# Substitutions in a minibinder against a plasmid maintenance system killer protein

The target was a plasmid maintenance system killer protein from Bacteroidota, and the binder was a 92-residue minibinder.

Target sequence: MIVSFKHKGLQEYWERGIASKLPADQRNKIRLVLDTLHDVNFLPQDLLPFKNWRVHQLSGNYEGYWSVTVKENWRIIFRFENGNILNLNFLDYH

Starting binder sequence: SREELLGEIRRLAIRLIIAINRASGKFGLPPEPPFGQMIEVALKYAPGEDVTIKDVIKAARDVRRAPQPPSPEFERVDELADQLIAALERAQ

Here is the predicted structure of the unmutated complex.
Amino acid sequence: MIVSFKHKGLQEYWERGIASKLPADQRNKIRLVLDTLHDVNFLPQDLLPFKNWRVHQLSGNYEGYWSVTVKENWRIIFRFENGNILNLNFLDYH
Amino acid sequence: SREELLGEIRRLAIRLIIAINRASGKFGLPPEPPFGQMIEVALKYAPGEDVTIKDVIKAARDVRRAPQPPSPEFERVDELADQLIAALERAQ
């Protein structure tokens, strides 16, 4: 289940339904990703049907993080521990 | 409201996709029919893309009728398929 956020726009959306800090053209995809992440228990296995999400683990400064592609360079990243989604962040990867 | 109903349908479709994937035992591989058809239709509906209600109902019924070994995963697929069909019928 989703537990914590680093990105205020994601947090405001998830907790209050307010999407004003999220890019308007990505809001539907972000809703889909967050609703899906809330229901996963096994990674990467539970996300494999969503092939365009390119789910994978990160390395280096983001060791222990997972990544999902939202659109183009935009990623949702998070830690995954015992079915819990932690430190959700939304980044424009250049 | 219509927005709340569409949100319910999206969440049910997501849960159904995950449940079918777990029940198939083929993580990362294309599931056997009808599971593959259910995933394809649910993926189109879950992003809010146009999908005919007839196609989703047919796919859900095909999953329910498929011969399956007993498992909690297949029971979950049946439950979610019933809930999704009911929600789609309310949406017309």

The target site combined acidic residues (D35, D39, D46), hydrophobic residues (L32, F42, L48, P49, F50), polar T36, N41 and Q45, and basic R31. The binder faced it mainly through helix 1, supported by helix 2. Every structure, gain, loss and neutral effect reported here was computed rather than measured. Each candidate was compared with the working design, the best sequence up to that point.

## R11K, N21M, R22P and F27Y

Together, R11K, N21M, R22P and F27Y were predicted to be unfavorable for binding. Binder M21 still touched target P49 but lacked asparagine's hydrogen bond to the target Q45 backbone. Binder positions 11, 22 and 27 lost their contacts with target D35, D46 and Q45, respectively, and the pose shifted. Proline may also have distorted helix 1, although no substitution could be blamed individually.

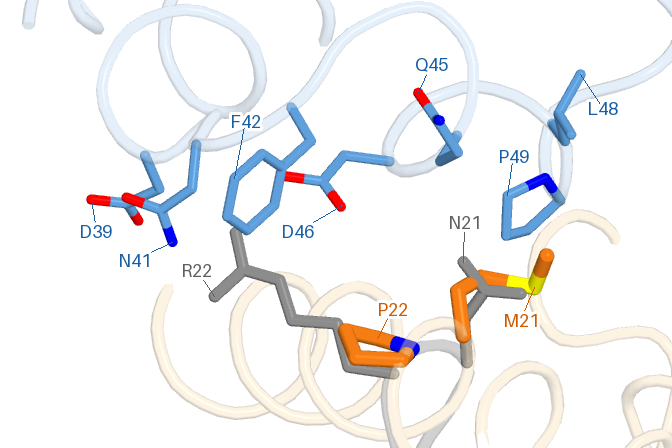
N21M and R22P near target Q45, D46 and P49, with old side chains gray, new ones orange and target residues blue. Here and below, any dashes link polar atoms that lie close in one sampled model; the text counts only contacts that most of the models share.

## I18Y

I18Y sharply lowered predicted affinity. The helix 1 isoleucine had rested against target D46, whereas the tyrosine candidate could not be placed reliably. The aromatic ring was perhaps too large for the space.

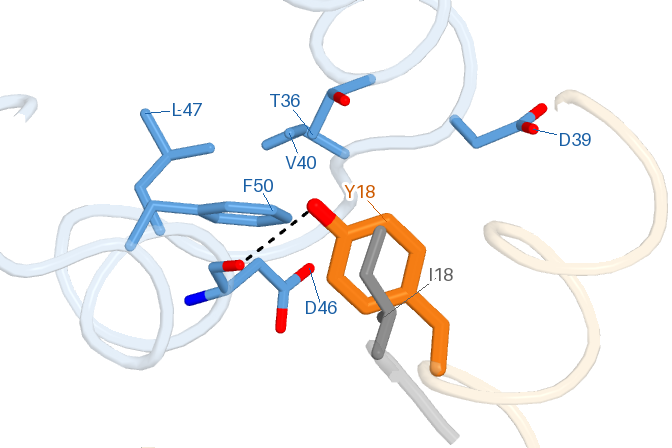
I18Y near target D39, D46 and F50.

## G25L

With G25L, binding was predicted to be better. Glycine had made no lasting contact, whereas leucine grazed target Q45. Binder F35 also gained contact with target P49, while binder I18 left target D46. Leucine favors helices more than glycine does and may have steadied helix 1. G25L entered the working design.

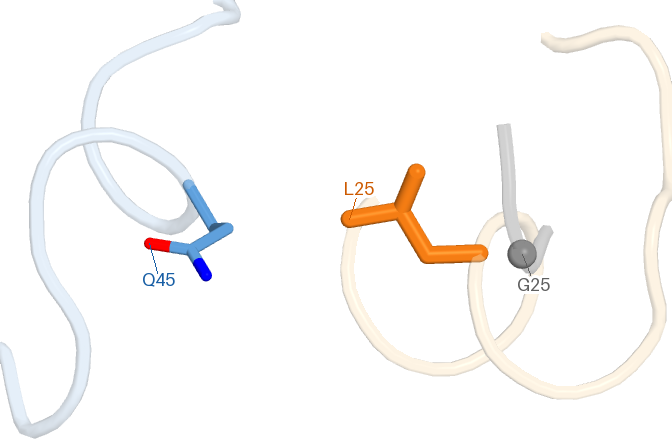
G25L beside target Q45.

## R10W, I17Y, I18A and E40Q

Introducing R10W, I17Y, I18A and E40Q greatly decreased computed affinity. Binder R10 had touched target R31 and formed a salt bridge with target D35, binder I17 had covered target P49 and F50, and binder I18 had met target D39. Binder E40 had no stable partner. No dependable pose remained, plausibly because charge pairing and shape fit were disturbed together.

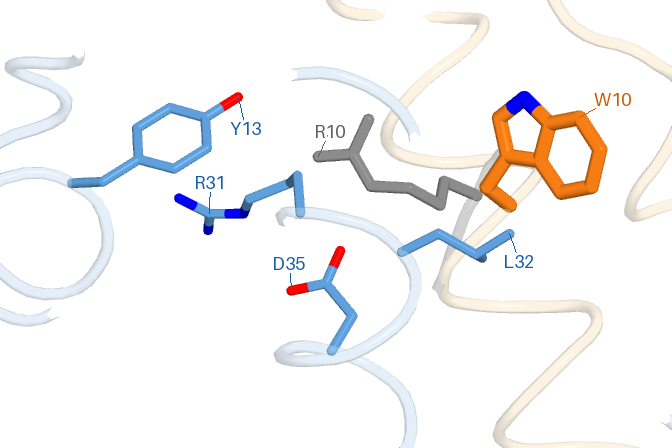
R10W near target R31, L32 and D35.

## E8R

E8R yielded a binder predicted to match the working design. Neither side chain at this helix 1 position engaged the target, which probably explained why charge reversal was tolerated. It was not retained.

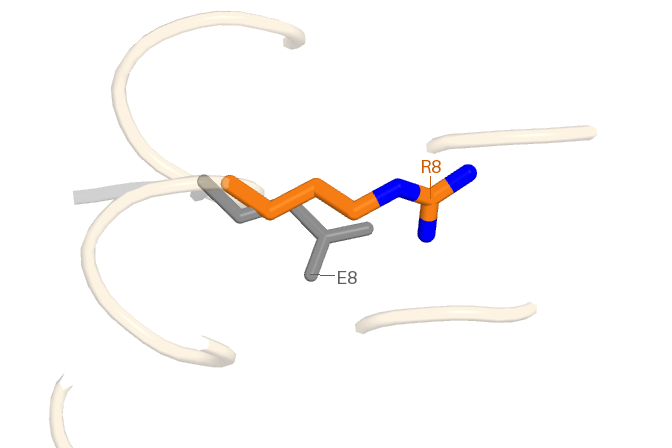
E8R, with no target residue close enough to draw.

## F35I

Once F35I was in the sequence, modelled affinity was essentially unchanged. The helix 2 phenylalanine had touched target P49 and isoleucine did not, suggesting that this contact was dispensable. The working design kept phenylalanine.

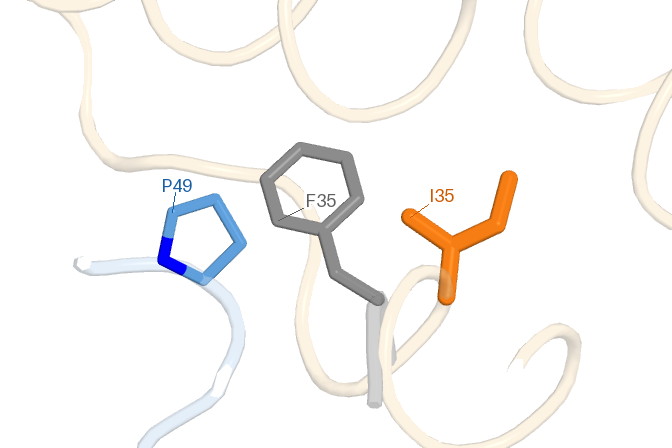
F35I near target P49.

## N21I

N21I was computed to be strongly unfavorable. On helix 1, asparagine had lain against target P49 and hydrogen-bonded to the target Q45 backbone. Isoleucine's side chain cannot form that bond, a likely reason why no convincing binding mode emerged.

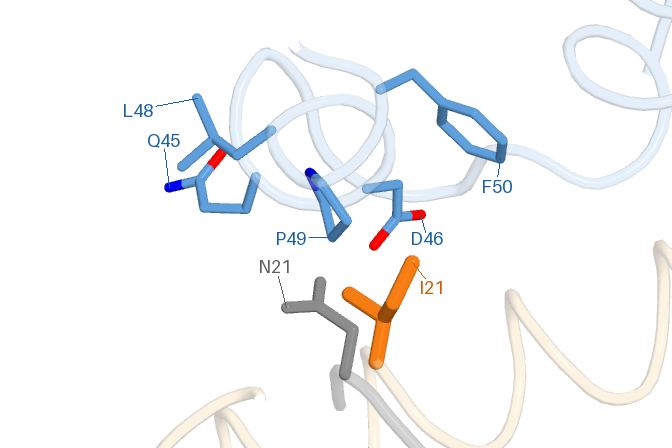
N21I near target Q45 and P49.

## R11I

R11I kept predicted affinity about level and was not adopted. Like arginine, isoleucine leaned from helix 1 onto target D35, so positive charge appeared unnecessary here. Binder F35 and I39 lost contact with target P49 and F50, respectively, at no evident cost.

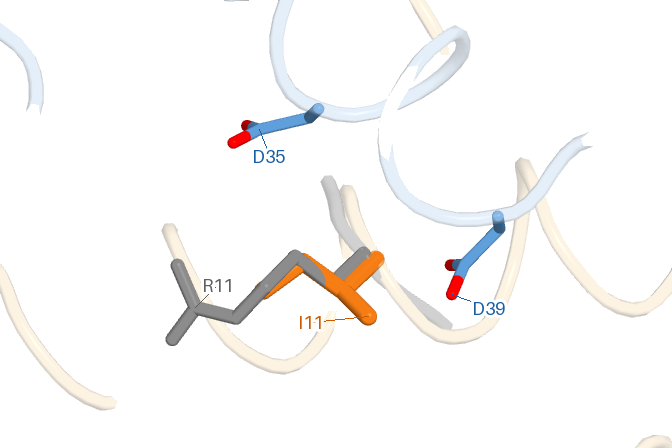
R11I near target D35 and D39.

## P33S

With P33S, binding was expected to be far better. Neither residue at this loop position contacted the target steadily, but packing changed elsewhere. Binder I18 regained target D46, binder L43 moved from target L32 to F50, and binder F35 and I39 released target P49 and F50. A more flexible loop may have let the helices settle differently, though the contacts alone did not explain the size of the gain. P33S joined G25L in the working design.

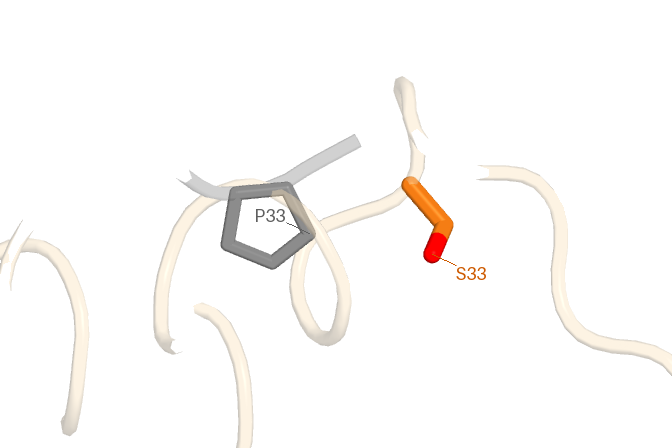
P33S, with the old binder laid onto the new pose and no target residue close enough to draw.

## P47G

Introducing P47G left computed affinity about the same. Unlike proline, glycine at this helix 2 position brushed target L32, and binder R15 added packing against target D39. The substitution was set aside.

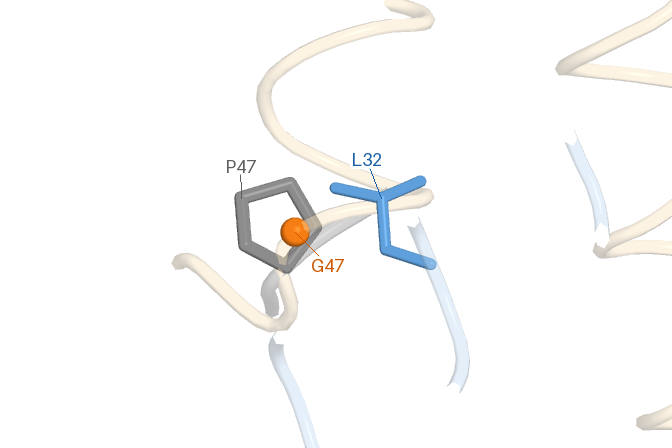
P47G beside target L32.

## R15K, I17Y, N21H and R22N

R15K, I17Y, N21H and R22N yielded a much looser binder in the prediction. On helix 1, R15 and R22 had formed salt bridges with target D39 and D46, while binder I17 and N21 had engaged target Q45, P49 and F50 between them. The candidate had no reliable pose. I17Y had now appeared in two severely weakened candidates, but neither isolated its effect.

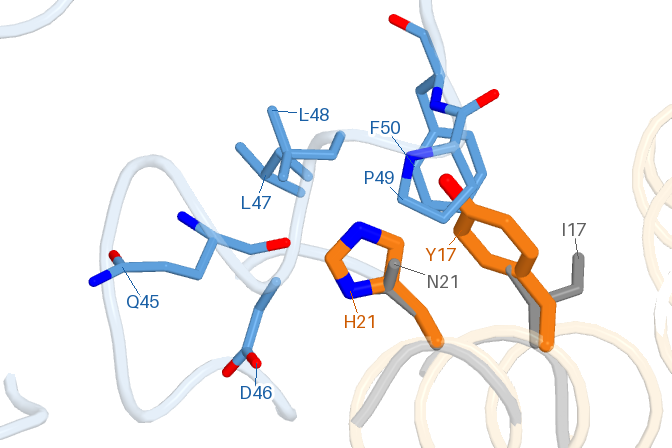
N21H and I17Y near target Q45, P49 and F50, with the variant laid onto the earlier design's pose.

## E8R in the P33S background

Once E8R was placed in the updated working design, predicted affinity was again largely unchanged. Binder position 8 still had no target partner, although binder R15 gained packing against target D39. The candidate was not kept.

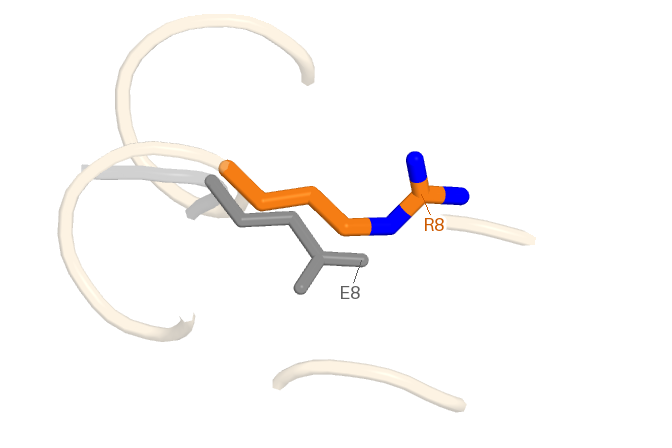
E8R, with no target residue within drawing range.

## I14H

I14H was predicted to be highly unfavorable. Isoleucine on helix 1 had nestled among target L32, D35 and T36, whereas histidine met target L32, F50 and W53. Binder R10 lost target R31 and its salt bridge to target D35, while binder I18 reached target F50 and binder R22 bonded to the target D39 backbone. The polar ring apparently fitted poorly and forced a rearrangement.

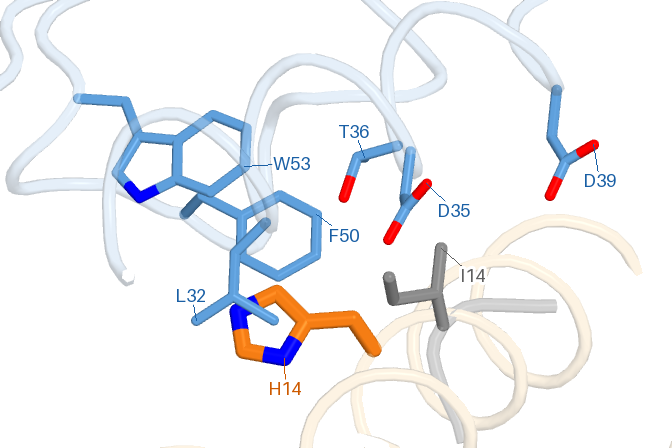
I14H among target L32, D35, T36, F50 and W53.

## S24M

S24M kept modelled affinity roughly constant and was not carried forward. Neither serine nor the longer methionine made a persistent target contact from this helix 1 position.

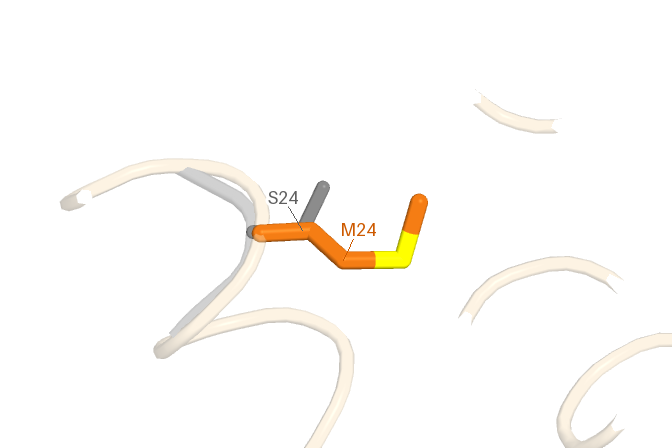
S24M, with no target residue near enough to show.

## L43Y

With L43Y, binding was predicted to be poorer. Tyrosine preserved the helix 2 contact with target F50 and added a hydrogen bond to target N52, but binder I18 lost target D46. The extra bulk may have unsettled nearby packing by more than the new bond could repay.

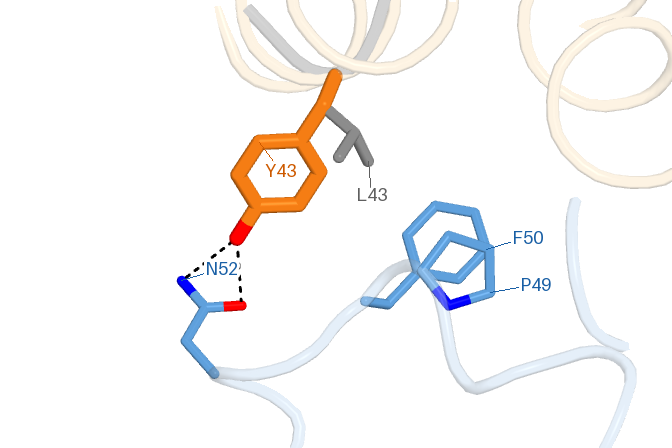
L43Y near target P49, F50 and N52.

## R11Q, I14V, R15M and R22K

Introducing R11Q, I14V, R15M and R22K into helix 1 greatly decreased predicted affinity. Binder Q11 hydrogen-bonded to target D35, and binder K22 kept the salt bridge to target D46 while bonding to target N41. However, binder V14 exchanged target D35 for F50, binder M15 only grazed target D39, and binder I18 left target D46. The salt bridges from binder positions 10 and 15 disappeared, a plausible but unisolated cause of the decline.

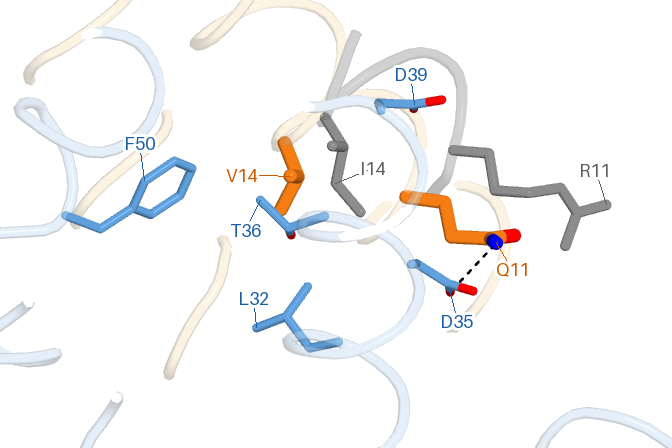
I14V and R11Q near target L32, D35, T36 and F50.

## E8R, R10Q, A46L and P47G

E8R, R10Q, A46L and P47G yielded a binder predicted to be tighter. Binder Q10 replaced the salt bridge to target D35 with a hydrogen bond, touched target L32 and removed a positive charge from beside target R31. On helix 2, binder L46 settled against target L32, which alanine had scarcely reached. Binder R15 added packing against target D39, while binder R8 and G47 had no steady partners.

Because E8R and P47G had each been neutral alone, reduced repulsion and fuller hydrophobic packing were the likelier explanations, though neither was isolated. All four substitutions were retained.

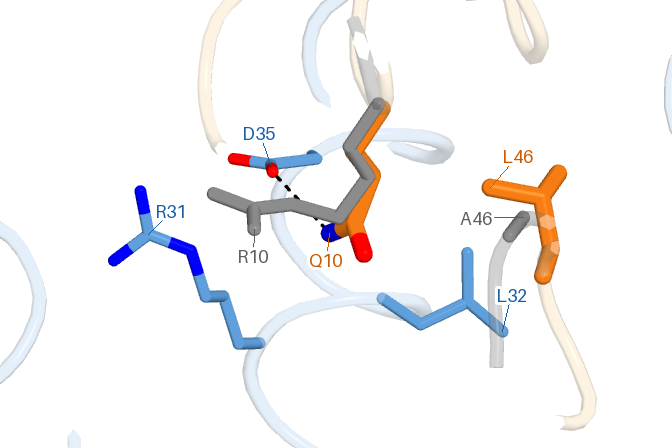
R10Q and A46L near target R31, L32 and D35.

## The design combining E8R, R10Q, G25L, P33S, A46L and P47G

The best design overall had a confidently modelled interface and was predicted to bind far better than the start.

Final sequence: SREELLGRIQRLAIRLIIAINRASLKFGLPPESPFGQMIEVALKYLGGEDVTIKDVIKAARDVRRAPQPPSPEFERVDELADQLIAALERAQ

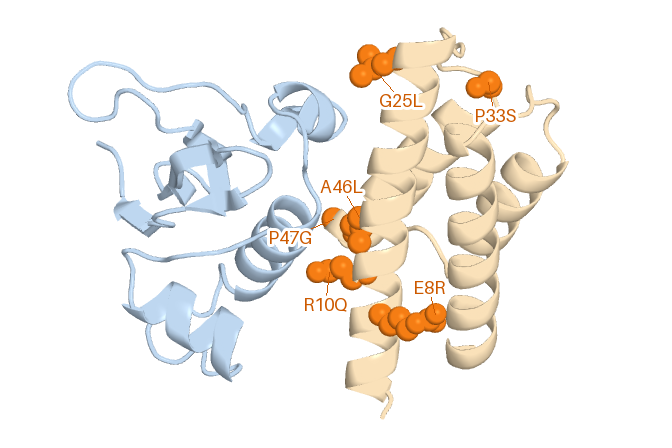
The final complex, with the target pale blue, the binder pale orange and side chains differing from the start as orange spheres.

The predictions favored a helix 1 face built around isoleucines: binder I14 against target L32, D35 and T36, binder I17 against target P49 and F50, and binder I18 against target D39 and D46. Around them, binder R15 and R22 supplied positive charge for target D39 and D46, while the amides of binder N21 and Q10 bonded to the target Q45 backbone and target D35. From helix 2, binder L43 covered target P49 and F50, and binder L46 covered target L32. Outside this core, leucine was preferred to glycine at binder position 25, and serine to proline at 33.

The predictions disfavored the ring-bearing side chains tried at binder positions 14, 18 and 43, and a hydrophobic replacement for binder N21. Less certainly, since the evidence came from combined substitutions, they also argued against tyrosine at binder position 17 and against giving up the salt bridges to target D39 and D46.